# Mutating a minibinder against a NinX family phage protein

The target was a NinX family phage protein from Pseudomonas yamanorum.

Target sequence: MGRRLMGKVAVKELNGWKLDYAVAHYIYKRPCTFYPAYGTFLQPFTMKTRDGDVEFSPTSKWSDAGSLITMEGVNLLKVDMGWKAYVDGHDAHTDPFPLPAVMRAVLSANGHVECEIPYMD

Starting binder: SREENERKIRELRVILEKLRKKLAELKRKLAAAQKAGDPIAAQENQTRIHQTKQDMAEAQAKIRELQA

The predicted pose of the binder on its target:
């Protein structure tokens, strides 16, 4: 009955599936389908591609992330408390794991400071 | 309403159960990757374990909010 809640989340606060979704939607500009209770997937959404609907996890799966590192020119550095990622001239992000930092850096390089994330209220 | 909150709580508990099963599967995948000497797979599974624990904590916090 109710409309899906949309919440703005700052890029530096995005994590997990929300960060994966933001990359799918704002960088690849692909339709995403959401599944109540995760359906049969390990995350609550799939991304539509030419080859069908796929799980998309660039924050945890290198094969989903590697092309973005190259295409966006991401710098990735080991630091004391984890990893730091940035694109020259844009905000840096840190994370205990490298890929979440990379994906936040990609969003920042594409002009995003916050993202609309759909969720159930 | 109280009825709507109870329904949302039931849905969140279904999500939590799926997340617990996902966590168990990821821990098995991590152990297999470590035994196989596959550091990329190990790192990927460690990342997803961390993210899954965060998702579980978020769902648990939402349940507590709805019960208040």
């Amino acid at each position: 009955m109710g409309r899906r809640l949309m919440g703005k989340v700052a890029v530096k606060e995005l994590n997990g599936w929300k960060l994966d979704y933001a990359v799918a939607h704002y960088i690849y500009k692909r339709p995403c389908t959401f599944y109540p209770a995760y359906g049969t997937f390990l995350q609550p959404f799939t991304m539509k591609t030419r080859d069908g609907d796929v799980e998309f996890s660039p924050t945890s799966k290198w094969s989903d992330a590697g092309s973005l590192i190259t295409m966006e020119g991401v710098n990735l550095l080991k630091v004391d408390m984890g990893w730091k990622a940035y694109v020259d001239g844009h905000d840096a992000h840190t994370d205990p794991f490298p890929l979440p930092a990379v994906m936040r850096a990609v969003l920042s390089a594409n002009g995003h400071v916050e993202c609309e994330i759909p969720y159930m209220d | 309403s109280r009825e709507e909150n109870e329904r949302k709580i039931r849905e969140l508990r279904v999500i939590l159960e799926k997340l617990r099963k996902k966590l168990a599967e990821l821990k098995r995948k991590l152990a297999a990757a470590q035994k196989a000497g596959d550091p990329i797979a190990a790192q990927e599974n460690q990342t997803r374990i961390h993210q899954t624990k965060q998702d579980m904590a978020e769902a648990q916090a939402k349940i507590r909010e709805l019960q208040a």

All structures and binding effects here are model predictions, and experiments might show otherwise.

## Round 1: H50→F, Q51→N

Against the target, H50→F with Q51→N made for a better predicted binder. On the binder's second helix, F50 kept histidine's contact with target F97, plausibly as a more hydrophobic partner. The shorter N51 stayed against target G16 but switched its hydrogen bond from T59 to N15. The pair became the reference.

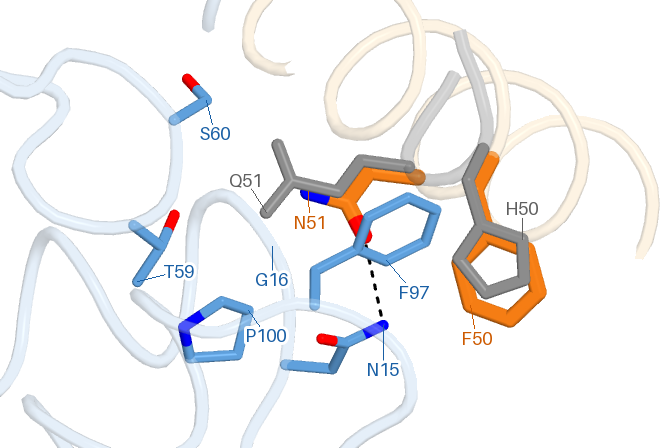
H50→F and Q51→N near target N15, G16, T59 and F97, with old side chains gray, new ones orange and target residues blue. Only one of the repeated predictions is pictured each time, with dashes for its possible hydrogen bonds; only those that persist from model to model count as bonds in the text.

## Round 2: K18→Y, N51→E

With K18→Y and N51→E, predicted binding dropped sharply, and the model could not place the binder reliably. Binder K18, on the first helix, had touched target A37 and hydrogen-bonded to the G39 backbone. A rigid ring may suit that loop poorly, though glutamate beside target G16 could also have been responsible.

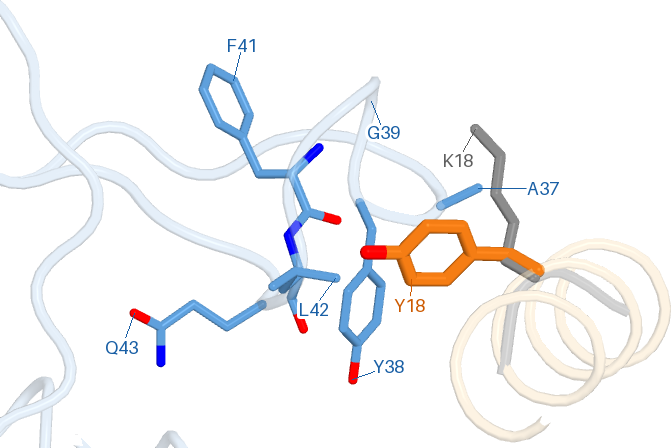
K18→Y, laid onto the earlier pose, near target A37, Y38 and G39.

## Round 3: L19→M, Q43→Y

The model's verdict on L19→M with Q43→Y was severely impaired binding. No dependable pose emerged. Binder L19 had rested on target Y38, while binder Q43 had hydrogen-bonded to W62 beside P98, where tyrosine may have been too bulky.

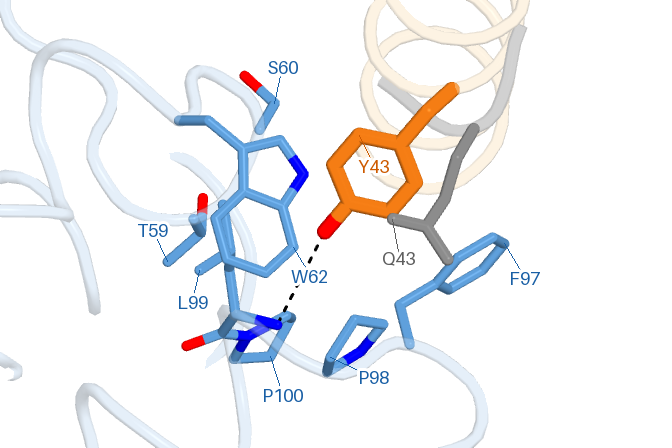
Q43→Y near target W62, F97 and P98.

## Round 4: L12→R, K22→I, Q43→F, K62→S

Incorporating L12→R, K22→I, Q43→F and K62→S reduced predicted affinity. R12 reached the target's D121 backbone, and position 62 stayed clear of the interface. I22 and F43 gained contacts with target Y38 and F97, respectively, but gave up hydrogen bonds to the L42 backbone and W62. Apparently the extra packing did not compensate.

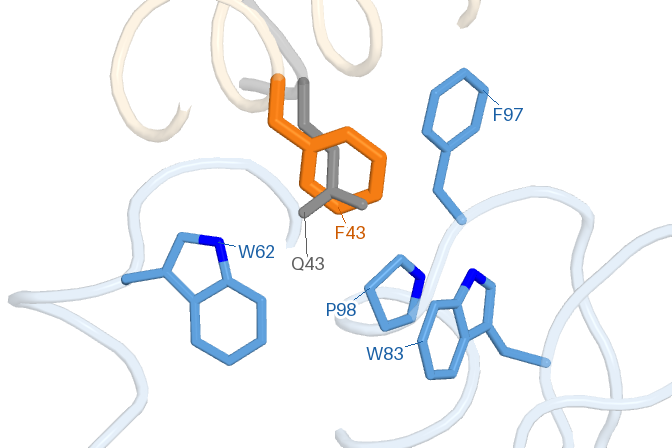
Q43→F near target W62, F97 and P98.

## Round 5: L12→K, Q43→E

L12→K with Q43→E improved predicted affinity. Leucine had made no lasting contact, whereas K12 formed a salt bridge with target D121. E43, similar in size to glutamine, preserved the hydrogen bond to target W62 and also lay against its ring. Both joined the reference.

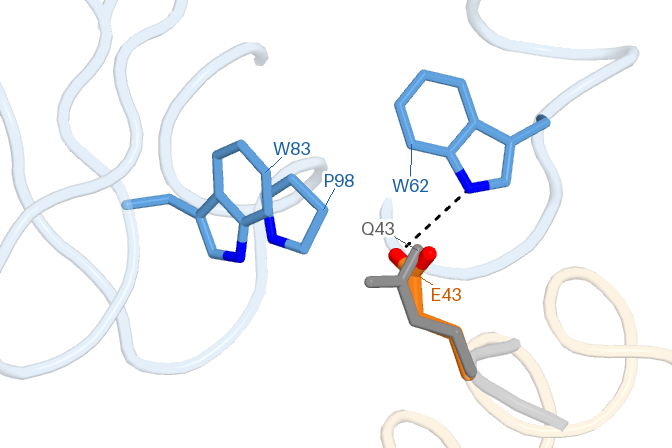
Q43→E near target W62, W83 and P98.

## Round 6: L19→Y, Q46→N, R48→T, E58→D

L19→Y, Q46→N, R48→T and E58→D made for a far worse predicted binder, with no trustworthy placement. The original residues had engaged target Y38, F97, S60 and K18, respectively. The three shortened side chains may have fallen short of their partners, but no mutation was isolated.

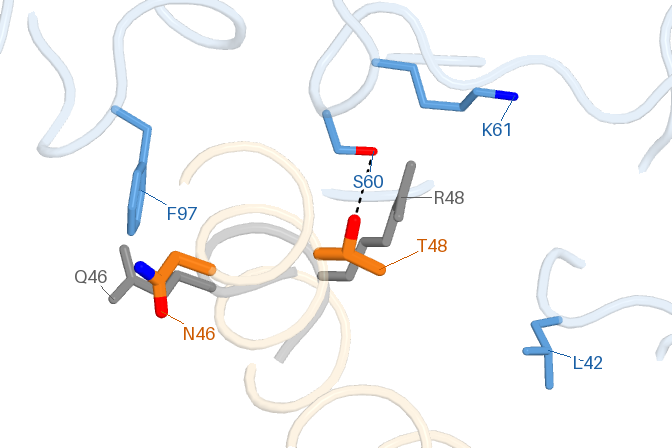
R48→T and Q46→N near target S60, K61 and F97.

## Round 7: K22→R, T47→Q, F50→K, Q54→E

When K22→R, T47→Q, F50→K and Q54→E were made, predicted binding went down. R22 and E54 gained hydrogen bonds to the target's F41 backbone and N15, while binder N51 lost its bond to N15. Q47 extended to target P100, and K50 put a charge beside F97, perhaps a poor match for that nonpolar patch.

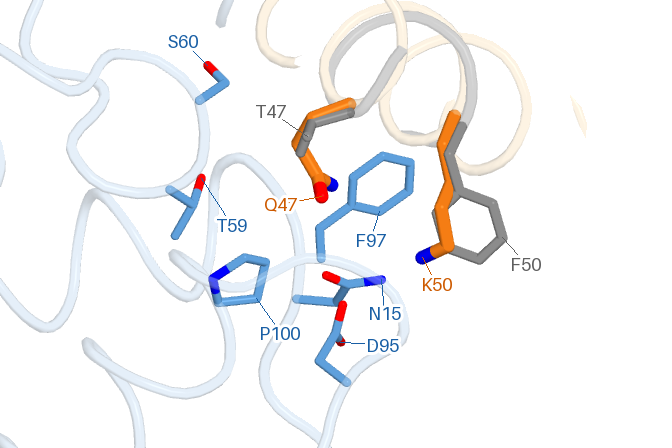
T47→Q and F50→K near target S60, F97 and P100.

## Round 8: K22→I, D55→W

For K22→I with D55→W, the model reported impaired binding. I22 only grazed target F41 and L42. W55 settled against target W17, Q43 and P44 but gave up aspartate's hydrogen bond to Y38, suggesting that this polar link mattered more than added bulk.

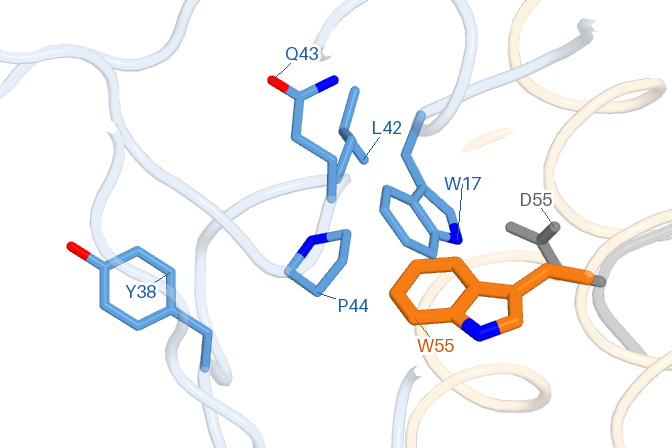
D55→W near target W17, Y38, Q43 and P44.

## Round 9: V14→P, K18→R, L19→I, K22→R

Introducing V14→P, K18→R, L19→I and K22→R cut predicted affinity steeply. Both arginines kept the lysines' contacts, but I19 lost target Y38 and P14 lost valine's faint touch on A37. Proline lacks a backbone amide hydrogen and may also have distorted the first helix.

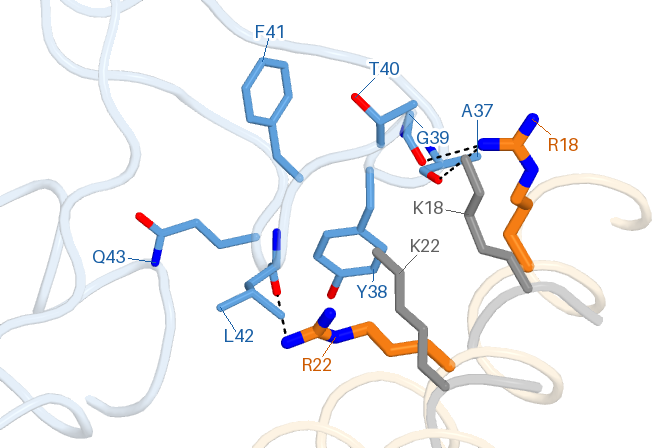
K18→R and K22→R near target A37, G39 and L42.

## Round 10: Q54→L, K62→L

Q54→L with K62→L greatly weakened predicted affinity. In the current reference, binder K62 hydrogen-bonded to target Y119 and formed a salt bridge with D121; leucine could do neither. L54 leaned more firmly on target N15, whose bond to binder N51 disappeared.

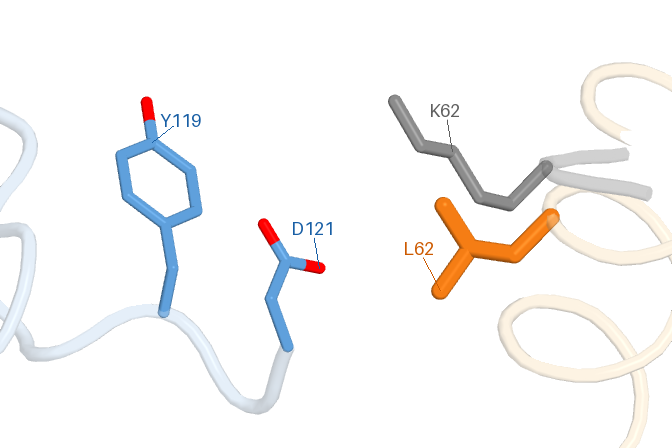
K62→L near target Y119 and D121.

## Round 11: E44→D, R48→Y, F50→V, E58→S

E44→D, R48→Y, F50→V and E58→S produced a much worse predicted binder with no reliable pose. Binder E44 and R48 had hydrogen-bonded along the target's S60–W62 stretch, F50 had touched F97, and E58 had paired with target K18. Disturbing so many anchors left the cause unresolved.

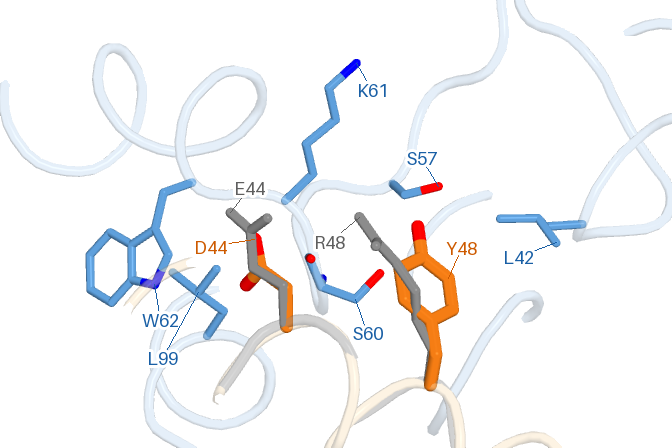
R48→Y and E44→D, laid onto the earlier pose, near target S60, K61 and W62.

## Round 12: I40→V, D55→I

With I40→V and D55→I, predicted binding fell. V40 still met target W62, but I55 could not hydrogen-bond to Y38 and merely brushed W17, F41 and L42. Polar links to target G39, N15 and K18 also vanished, hinting at a shifted fit.

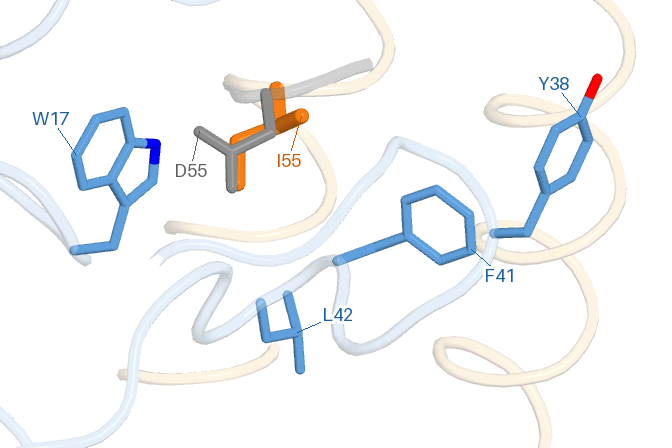
D55→I near target W17, Y38, F41 and L42.

## Round 13: E43→Y, E44→N

The model gave E43→Y with E44→N severely impaired binding and no credible pose. Both glutamates had hydrogen-bonded to target W62, E44 through the target's backbone. As in round 3, tyrosine at 43 came with another mutation, leaving it a suspect only.

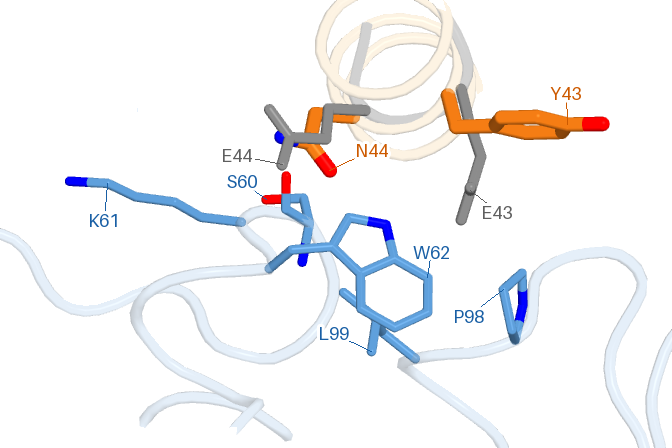
E43→Y and E44→N near target S60, K61, W62 and P98.

## Round 14: R48→M, F50→H

Incorporating R48→M and F50→H lowered predicted affinity. M48 lay against target S60 and K61 without arginine's hydrogen bonds to S60, a plausible cost. H50 still touched target F97 but reversed part of round 1.

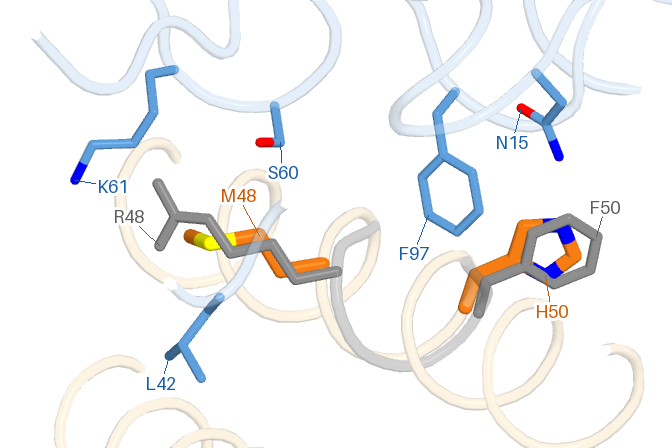
R48→M and F50→H near target S60, K61 and F97.

## Round 15: I15→V, T47→V, D55→N, A59→V

I15→V, T47→V, D55→N and A59→V together improved predicted affinity. V15 touched target Y38 as well as A37. V47 kept threonine's shape and contacts while offering target F97 a methyl in place of a hydroxyl.

N55 retained the hydrogen bond to target Y38, nestled against it and also bonded to the L42 backbone, something an amide's donor group allows. V59 made no lasting contact. Binder L26 gained target L42, while F50 lost F97 and N51 lost N15. All four mutations entered the reference.

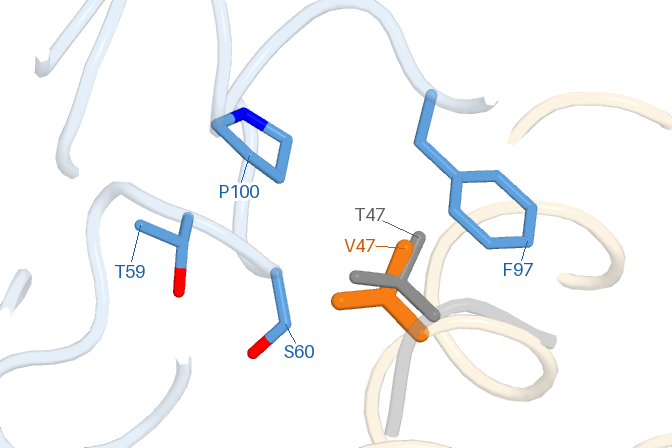
T47→V near target S60, F97 and P100.

## Round 16: K12→H, K18→Y, N51→L, E58→Q

K12→H, K18→Y, N51→L and E58→Q made for a far poorer predicted binder, with no convincing pose. The lysines had hydrogen-bonded to the target's D121 and A37 backbones, N51 had touched G16, and E58 had paired with target K18. As in round 2, binder positions 18 and 51 changed together, so their effects could not be separated.

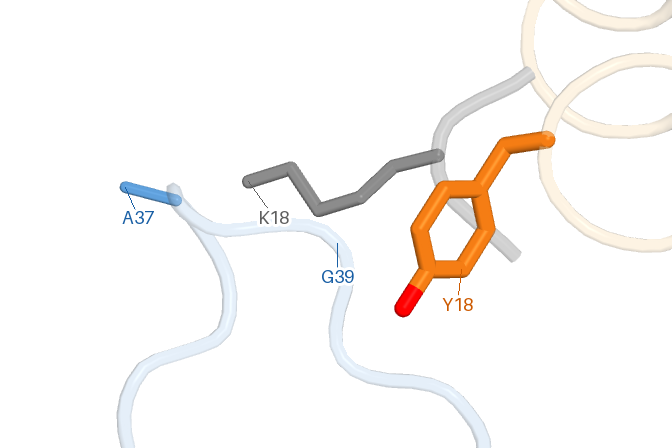
K18→Y near target A37 and G39.

## Round 17: K12→R, V47→L

With K12→R and V47→L, predicted binding went down sharply. R12 kept the bond to the target's D121 backbone, and L47 added P100 to its contacts with S60 and F97. The contacts did not explain the drop, though leucine, like glutamine earlier, may have been too long here.

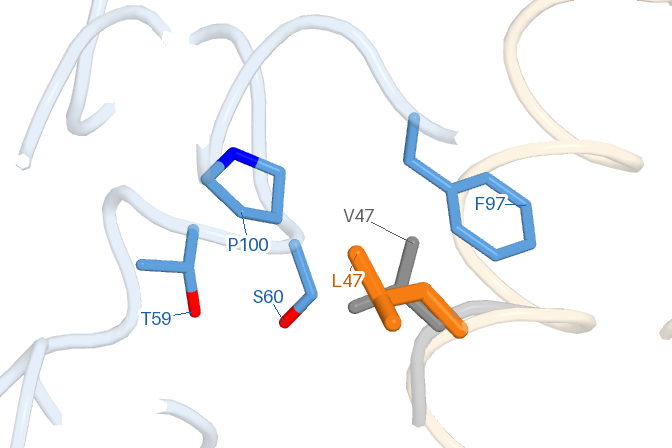
V47→L near target S60, F97 and P100.

## The final design

The best design came from round 15 and carried the mutations of rounds 1, 5 and 15. It was predicted to bind far better than the start, with a confidently modelled interface.

Final binder: SREENERKIREKRVVLEKLRKKLAELKRKLAAAQKAGDPIAAEENQVRIFNTKQNMAEVQAKIRELQA

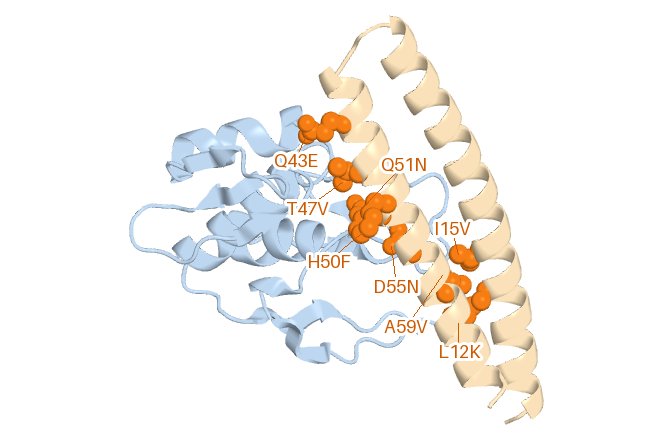
The final complex, with the target pale blue, the binder pale orange and side chains that differ from the start as orange spheres.

## What the target wanted

Because mutations came in groups, each preference is an inference. On the binder's first helix, the predictions favored aliphatic residues at 15, 19 and 26 against target A37, Y38 and L42, with lysines at 12, 18 and 22 reaching the backbone of D121, A37 and F41.

On the second helix, they favored I40, E43 and E44 around target W62, Q46 and a compact V47 against F97, and R48 hydrogen-bonding to S60. Asparagines suited binder positions 51, beside target G16, and 55, beside Y38 and L42, while E58 paired with target K18. Binder F50 and K62 seemed worth keeping, although neither held a steady contact in the final model.

The predictions argued against aromatics at binder positions 18 and 43, longer side chains at 47, proline in the first helix, and replacing the hydrogen-bonding residues at 48 and 55 with hydrophobic ones.